# Substitutions in a minibinder against a lipocalin-like protein

The target was a lipocalin-like domain-containing protein from Pseudomonadota.

Target sequence: MAKTEDLIGSWRMKAWTRTAVATGETTDALGPAPIGYIAYHSCGRMMATVFRGNRLPPGDRPWTVEEKAALFDDMLAYVASYRLEGDRVIHEVDGSWNPKWQGALERPFTLAGERLVISGAPGTDPATGEEVIYRMEFTKD

Starting binder sequence: MEKVNFEDLSPEEQERYDRILKVLKKLLKELPDGAEDVKKLMKFLASKIKGSFSRRMREILENQ

Modelled complex:
């Protein structure tokens, strides 16, 4: 059984996938090479930030509403406190880039050596409205 | 209210959970290094949905 000190540290994202409930098809949520980290601190706080790997400025001028929305969809960022409940880590969100990510997020996880995998109950893909299962894989940084 | 009883769900919601179960079975089959995390997700869902859904989930896990 994992202990809190096993989570403490910085974890580099290796993969973020979504599997569609309707079809069973798995795709990369933020493309093939997402850039991101989840960090758990001994003070009881955690932070998660992830970006699409090929995230580029839409242009060298003021950006349109549509361009800003696309940039919003190409990332995830939130800060929380955390606690363990068996094979689940609970993220109690303090703030988030997407205000729908709030409250207590219950995350089943596995931790084996330097590998951390976090998942959760099926949720809605914000870009398509499609119900998906997310799976986030990290390695110790 | 802690758990939802599968048999009390609408036919549409029951079908949704049937699709979720099918997807989880597929993932168990296809993810050799990820099997443990999929099993933990299945146990998590079984803790939230009681009735025949949780029994089917446990039967799948016992055959692994």
């Amino acid at each position: 059984m994992a202990k809190t000190e096993d989570l403490i540290g910085s974890w580099r994202m290796k993969a973020w996938t979504r599997t569609a409930v309707a079809t069973g098809e798995t795709t990369d949520a933020l493309g093939p090479a997402p850039i991101g980290y989840i960090a758990y601190h001994s003070c009881g706080r955690m932070m998660a930030t992830v970006f699409r790997g090929n995230r580029l400025p839409p242009g060298d001028r003021p950006w349109t509403v549509e361009e800003k929305a696309a940039l919003f969809d190409d990332m995830l960022a939130y800060v929380a406190s955390y606690r363990l409940e068996g094979d689940r880590v609970i993220h109690e969100v303090d703030g988030s880039w997407n205000p729908k990510w709030q409250g207590a997020l219950e995350r089943p996880f596995t931790l084996a050596g330097e590998r951390l995998v976090i998942s959760g109950a099926p949720g809605t893909d914000p870009a398509t409205g499609e119900e998906v299962i997310y799976r986030m894989e990290f390695t110790k940084d | 209210m802690e758990k939802v009883n599968f048999e009390d769900l609408s036919p549409e919601e029951q079908e949704r959970y049937d699709r979720i179960l099918k997807v989880l079975k597929k993932l168990l089959k296809e993810l050799p290094d990820g099997a443990e995390d999929v099993k933990k997700l299945m146990k998590f869902l079984a803790s939230k949905i009681k009735g025949s859904f949780s029994r089917r989930m446990r039967e799948i896990l016992e055959n692994q």

All structures and binding effects described here were computed, and none was measured.

Candidate 1. The substitution p.Lys40Phe was strongly disfavored by the calculation relative to the starting design. Lys40, in the binder's second helix, had formed a salt bridge with target Asp87 and rested against target Thr110. With phenylalanine there, the model could not place the binder reliably. An aromatic ring cannot supply the positive charge that pairs with aspartate, which probably contributed to the loss.

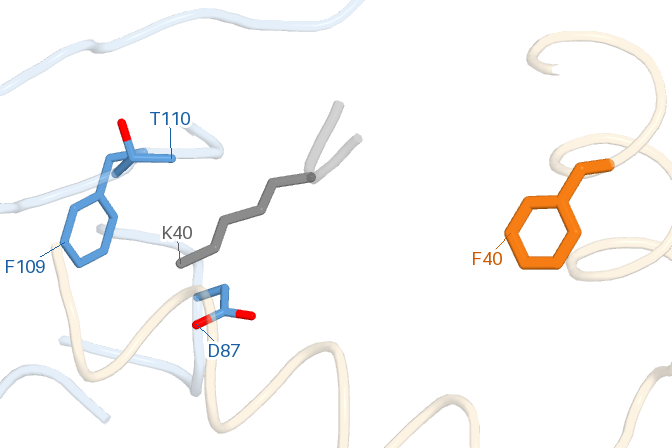
The p.Lys40Phe variant laid onto the earlier pose, with the old side chain gray, the new one orange and target Asp87, Phe109 and Thr110 blue. In every panel, a dashed line is a polar contact in that particular model; the text follows the consensus of the predictions, so the two can differ.

Candidate 2. Together, p.Ile20Phe + p.Lys40Gln were predicted to impair binding compared with the starting design. Ile20, in the binder's first helix, had sat against the nonpolar target residues Val21 and Pro122. The variant's position on the target was uncertain, so its contacts could not be read. Phenylalanine may have crowded that patch, and neutral glutamine could not keep the salt bridge to target Asp87, but the effects were not separated.

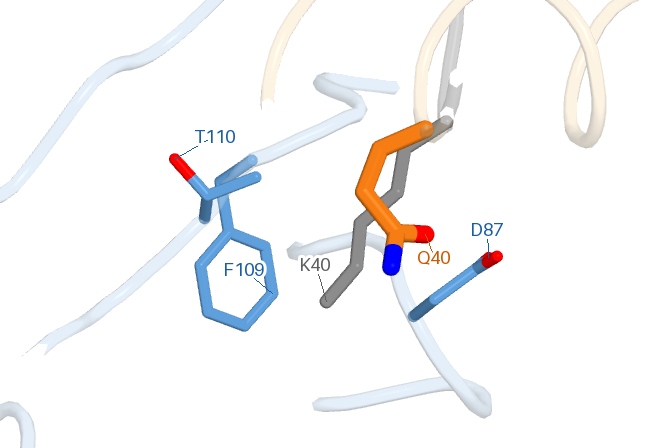
The p.Lys40Gln substitution beside target Asp87, Phe109 and Thr110.

Candidate 3. With p.Ile20Met + p.Leu45Phe, the binder was much less likely to bind than the starting design, by the model. Binder Ile20 and Leu45 had converged on target Pro122 from the first and second helices, and no dependable complex emerged once they were replaced. Both new side chains were hydrophobic, which suggested that shape mattered at one or both positions.

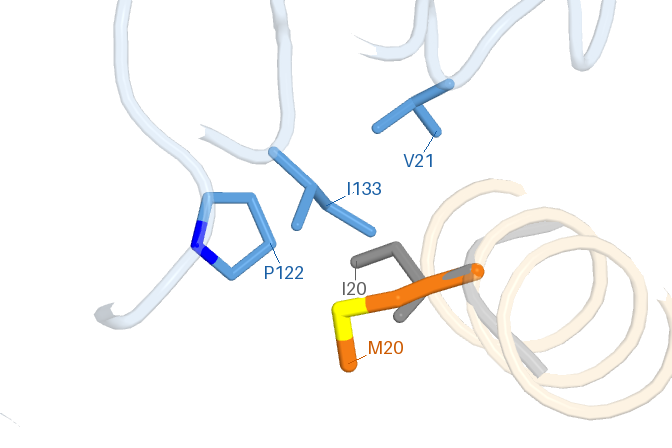
The p.Ile20Met substitution, overlaid on the earlier pose, with target Val21, Pro122 and Ile133.

Candidate 4. The calculation strongly disfavored p.Leu24Tyr + p.Lys26Ile against the starting design. In the binder's first helix, Leu24 had touched target Ile133, while Lys26 had donated a hydrogen bond to the backbone of target Gly24. Tyrosine brought bulk and a polar hydroxyl to a nonpolar contact, and isoleucine had no side-chain donor. Either could have mattered, and the modelled complex was too uncertain to say more.

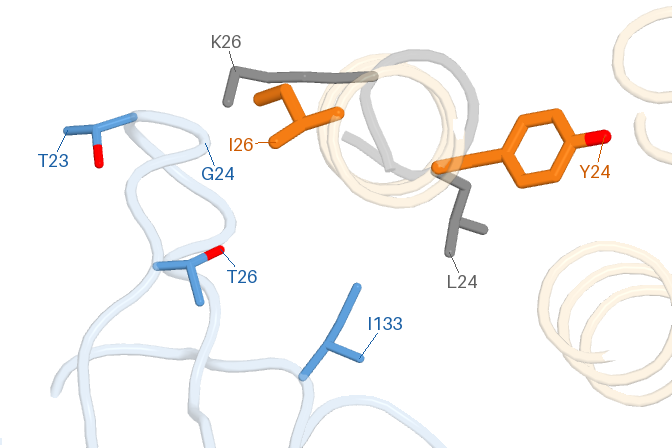
The p.Leu24Tyr + p.Lys26Ile variant laid onto the earlier pose, with target Thr23, Gly24, Thr26 and Ile133.

Candidate 5. On its own, p.Leu31Phe was predicted to impair binding, leaving the starting design as the best design so far. Leu31, in the loop between the binder's first two helices, had leaned on target Arg135. The phenylalanine variant had no trustworthy placement. Its larger, rigid ring may have fitted poorly in the loop or against the target.

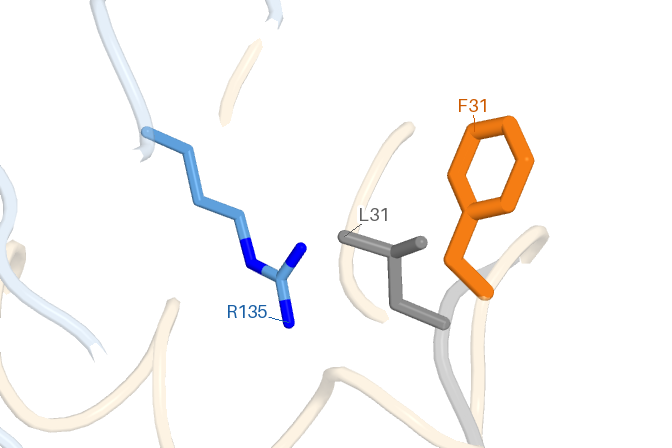
The p.Leu31Phe substitution with target Arg135.

Candidate 6. The substitution p.Ser47Asp was favored by the calculation over the starting design and was carried forward. Neither serine nor aspartate at this second-helix position held a consistent target contact in this comparison, although the backbone of binder Met1 gained a hydrogen bond to target Glu106. The new negative charge may have been attracted to nearby target Arg88, but the contacts at this stage did not establish that.

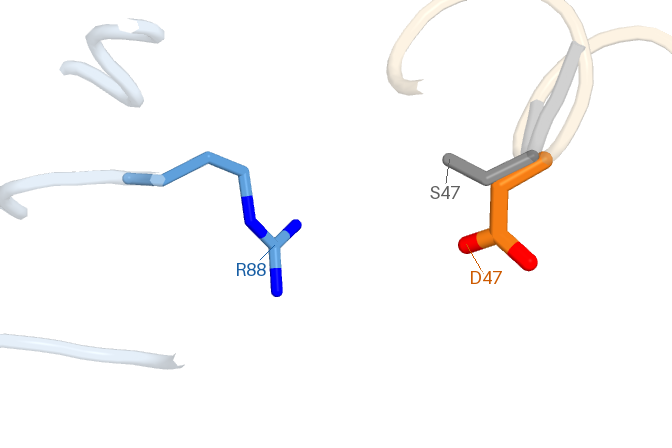
The p.Ser47Asp substitution with target Arg88.

Candidate 7. Adding p.Gly34Glu + p.Glu62Ala was predicted to improve binding over the best design so far, and both were kept. Binder Gly34, in the loop before the second helix, had only grazed target Arg135, whereas glutamate lay against it and formed a salt bridge. Position 62, in the third helix, had no lasting target contact in either form. Binder Asp37 also gained a hydrogen bond to target Thr110, and binder Val23 traded contact with target Thr19 for target Gly24. The new charge pair was a plausible cause, though neither substitution was tested alone.

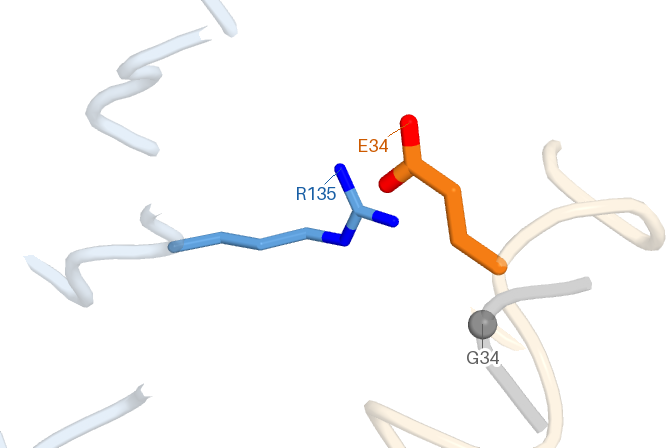
The p.Gly34Glu substitution with target Arg135.

Candidate 8. By the model, p.Lys50Pro made the binder more likely to bind than candidate 7, so it joined the retained substitutions. Neither residue at this binder loop position engaged the target consistently. Elsewhere, binder Met1 settled against target Ala121, and binder Val23 regained a contact with target Ile133 seen in the starting design. Proline restricts the backbone and may have steadied the loop, but no direct contact explained the gain.

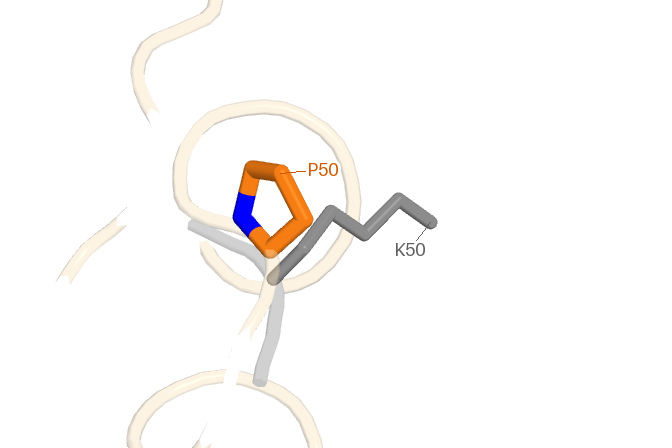
The p.Lys50Pro substitution, with no target residue near enough to draw.

Candidate 9. The pair p.Lys40Glu + p.Leu41Ile was predicted to impair binding severely relative to candidate 8, the best design so far. In the binder's second helix, Glu40 touched target Phe109 but put a negative charge beside target Asp87, where lysine had made a salt bridge. Binder Leu41 had brushed target Pro108, Ser119, Gly120 and Ile133, while isoleucine rested on Ser119. Charge repulsion was a reasonable suspect, since every replacement of Lys40 had removed its positive charge and been disfavored, but a cost from Ile41 could not be excluded.

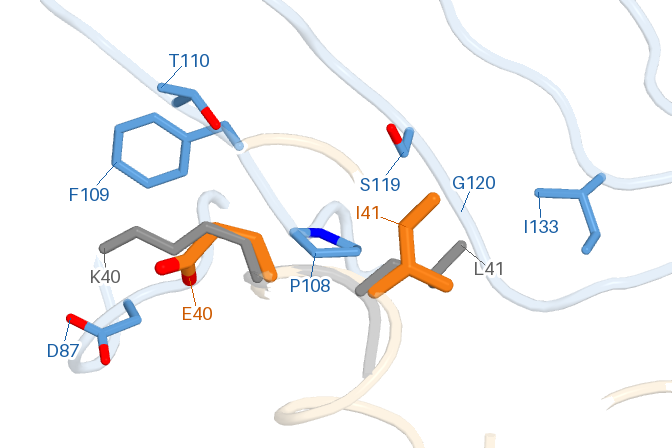
The p.Lys40Glu + p.Leu41Ile substitutions among target Asp87, Pro108, Phe109, Thr110, Ser119, Gly120 and Ile133.

Candidate 10. The calculation strongly disfavored p.Arg16Gln against the best design so far. Arg16, in the binder's first helix, had lain along target Glu131 and formed a salt bridge with it. Glutamine still touched Glu131 but could not pair with its charge, suggesting that contact alone was insufficient. Further along the helix, binder Val23 lost target Ile133 and binder Lys26 lost its hydrogen bond to target Gly24, although binder Leu41 gained contact with target Ser119.

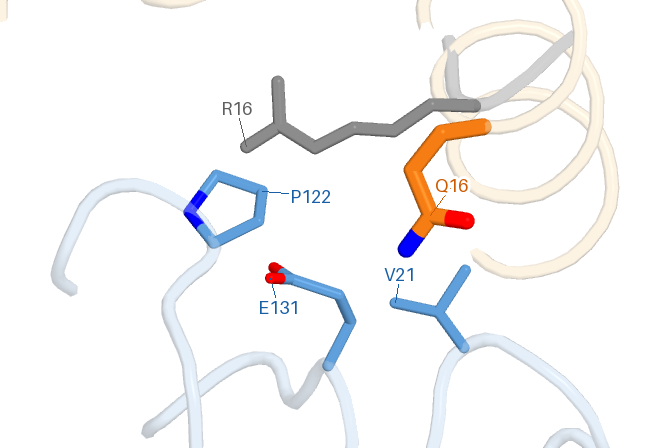
The p.Arg16Gln substitution with target Val21, Pro122 and Glu131.

Candidate 11. Predicted binding was essentially unchanged by p.Leu31Glu, and the substitution was not kept. In the best design so far, binder Leu31 no longer held a regular target contact, and glutamate made none either. This loop position apparently did not need a hydrophobic residue. Phenylalanine had been disfavored here, but it was bulkier and had been tried in the starting design, where Leu31 still touched target Arg135.

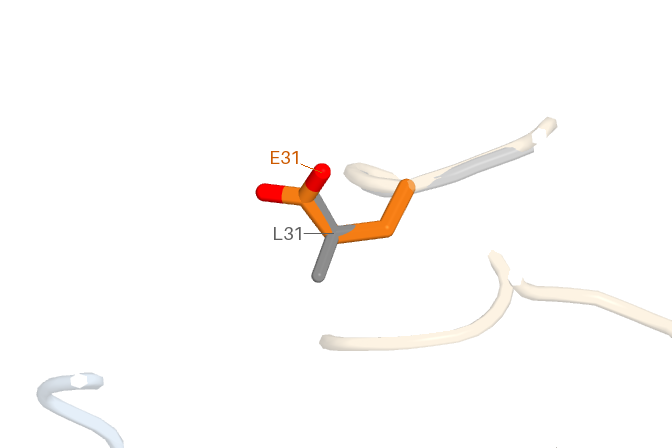
The p.Leu31Glu substitution, with no target residue close enough to be shown.

Candidate 12. With p.Met1Arg, the binder was far less likely to bind than the best design so far, by the model. At the binder's amino terminus, Met1 had touched target Ala121 and hydrogen-bonded through its backbone to target Glu106. Arginine maintained neither interaction. Binder Val23 also lost target Ile133, while binder Leu41 gained target Ser119. Nonpolar methionine may have held the terminus against the target in a way that a charged, water-seeking side chain could not.

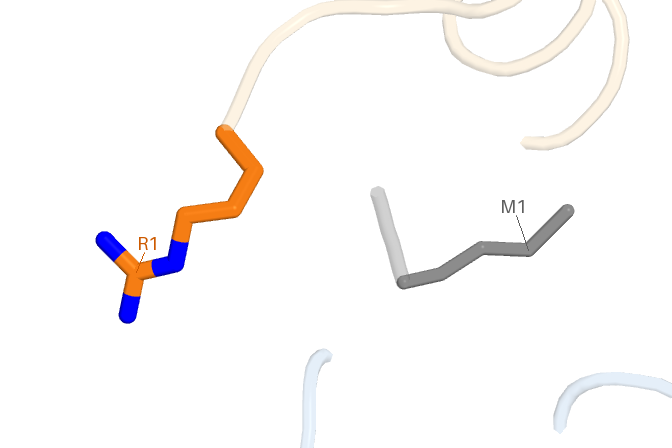
The p.Met1Arg substitution, with the old binder laid onto the new pose and no target residue near enough to draw.

Candidate 13. The substitution p.Phe44Trp was predicted to impair binding greatly compared with the best design so far. Phe44, in the binder's second helix, had nestled among target Arg88, Glu106, Pro108 and Ala121, and tryptophan touched the same residues. However, binder Met1 lost its contact with Ala121, and binder Asp47 lost a salt bridge to Arg88 that had formed by this stage. The larger ring may have kept its own place at the expense of its neighbors.

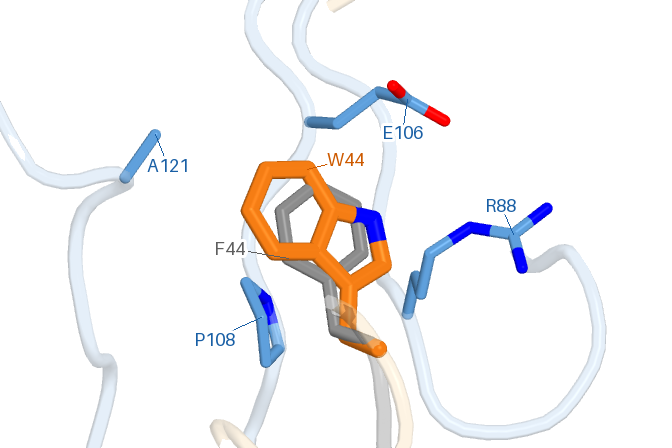
The p.Phe44Trp substitution among target Arg88, Glu106, Pro108 and Ala121.

Candidate 14. At the same position, p.Phe44Arg was heavily disfavored by the calculation relative to the best design so far. The variant could not be positioned on the target with any certainty. Arginine removed the ring that had covered target Pro108 and Ala121, and it would have brought a positive charge near target Arg88. Taken with the tryptophan result, this suggested a site suited to a nonpolar side chain of about phenylalanine's size.

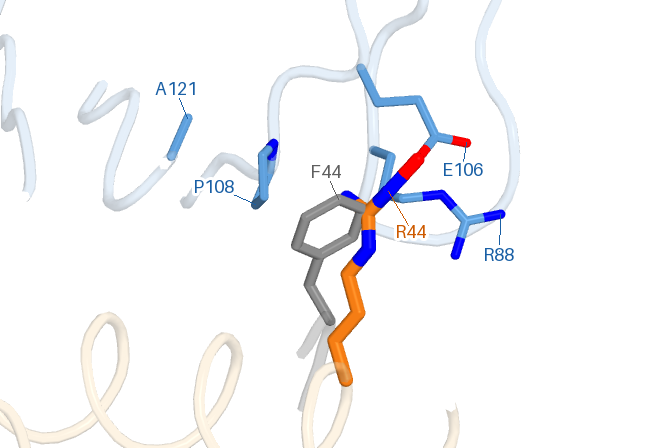
The p.Phe44Arg substitution among target Arg88, Glu106, Pro108 and Ala121.

Candidate 15. By the model, p.Asp37Arg left the binder much less likely to bind than the best design so far. Asp37, in the binder's second helix, had formed salt bridges with target Arg115 and Arg135, hydrogen-bonded to target Thr110 and touched target Val117. Arginine lay against Val117 and Arg135 but lost those polar interactions, and repulsion from Arg135 probably added to the cost. Binder Lys40 gained contacts with target Phe109 and Thr110, while binder Met1 and Val23 lost target Ala121 and Ile133, respectively.

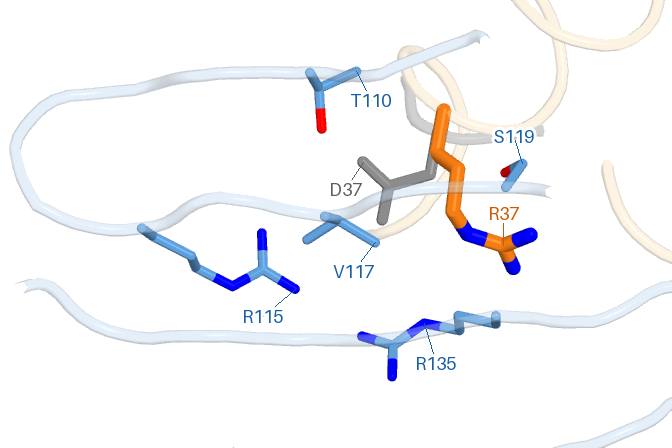
The p.Asp37Arg substitution with target Thr110, Arg115, Val117, Ser119 and Arg135.

Candidate 16. The combination p.Ile20Asp + p.Leu24Tyr was predicted to impair binding sharply against the best design so far. The binder's original first-helix residues had covered target Val21, Pro122 and Ile133, and the variant gave no reliable bound arrangement. Burying aspartate against nonpolar groups is generally costly, but Tyr24 had also appeared in the strongly disfavored candidate 4, so neither substitution could take the blame alone.

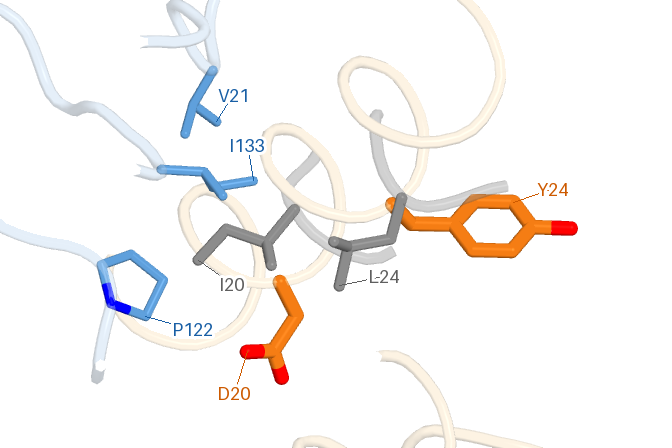
The p.Ile20Asp + p.Leu24Tyr variant laid onto the earlier pose, with target Val21, Pro122 and Ile133.

Candidate 17. The calculation rated p.Lys26Arg about level with the best design so far, and it was not adopted. Lysine's hydrogen bond from the binder's first helix to the backbone of target Gly24 gave way to glancing contacts with target Thr23 and Gly24. That bond therefore seemed dispensable, at least when a long, positively charged side chain remained.

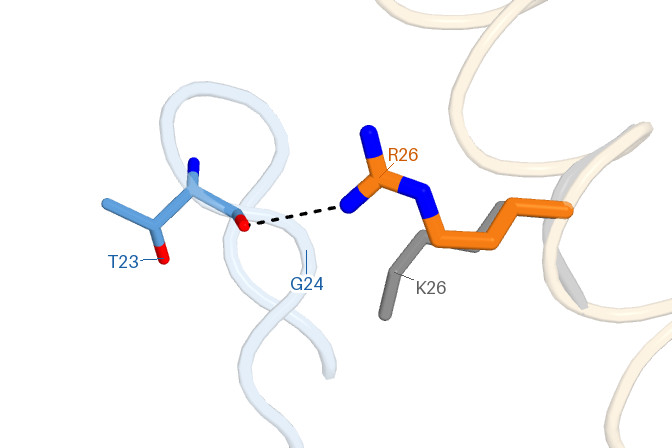
The p.Lys26Arg substitution beside target Thr23 and Gly24.

Candidate 18. A binder carrying p.Arg16Asn was far less likely to bind than the best design so far, by the model. The short, neutral asparagine lost the salt bridge to target Glu131 and only skimmed that residue and target Val21. As with glutamine, binder Val23 lost target Ile133 and binder Lys26 lost its hydrogen bond. Binder Met1 also lost its bond to target Glu106, although binder Lys40 and Asp47 gained contacts with target Phe109 and Arg88, respectively. Both replacements suggested that arginine's charge and reach helped hold the first helix in place.

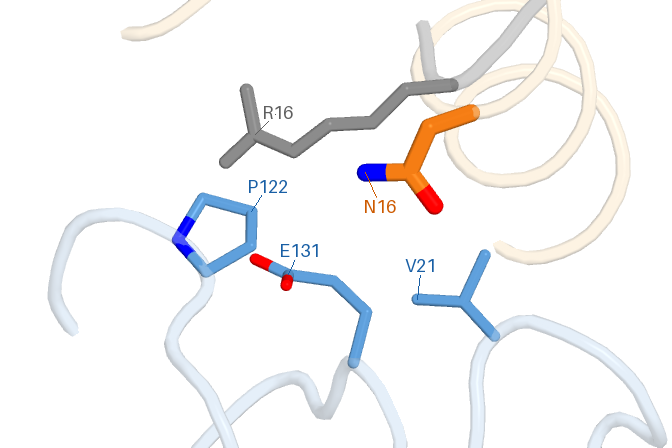
The p.Arg16Asn substitution with target Val21, Pro122 and Glu131.

The best design overall was candidate 8, carrying p.Gly34Glu + p.Ser47Asp + p.Lys50Pro + p.Glu62Ala. The calculation strongly favored it over the starting design, and its interface was predicted with confidence.

Final binder sequence: MEKVNFEDLSPEEQERYDRILKVLKKLLKELPDEAEDVKKLMKFLADKIPGSFSRRMREILANQ

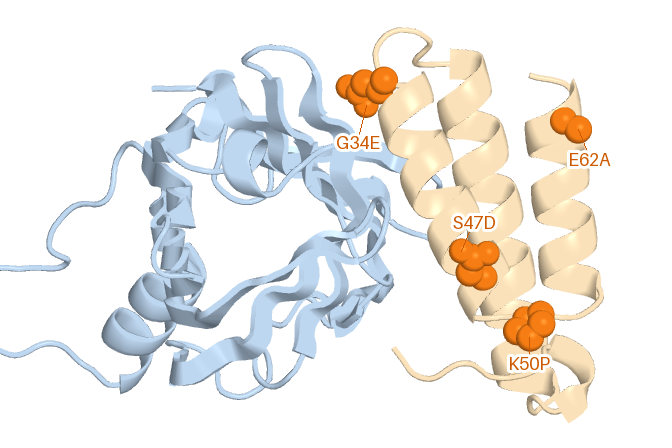
The whole final complex, with the target pale blue, the binder pale orange and the side chains that differ from the start as orange spheres.

The predictions favored a binder that met the target's charges with opposite ones. On the binder, Arg16 paired with target Glu131, Lys40 with target Asp87, and Asp37 with target Arg115 and Arg135. Single substitutions that removed or reversed these charges were strongly disfavored. Binder Glu34 and Asp47 extended the pattern toward target Arg135 and Arg88, although Glu34 arrived together with Ala62 and the Asp47 bridge appeared only in later models. Binder Lys48 paired with target Glu106 but was never varied.

The predictions also favored keeping the original nonpolar side chains: phenylalanine at binder position 44 against target Pro108 and Ala121, and methionine at position 1 beside that same alanine. Binder Ile20, Val23, Leu24 and Leu45 covered target Val21, Pro122 and Ile133, though Val23 was never varied and the others were changed only in pairs. Away from the interface, proline was favored at binder position 50, and there was room for arginine at 26 or glutamate at 31. The changes to avoid, by the model, were neutralizing or reversing the key charges, enlarging or charging the residue at position 44, charging the side chain at position 1 and, less certainly, putting aromatic or charged residues in place of the aliphatic ones facing the target.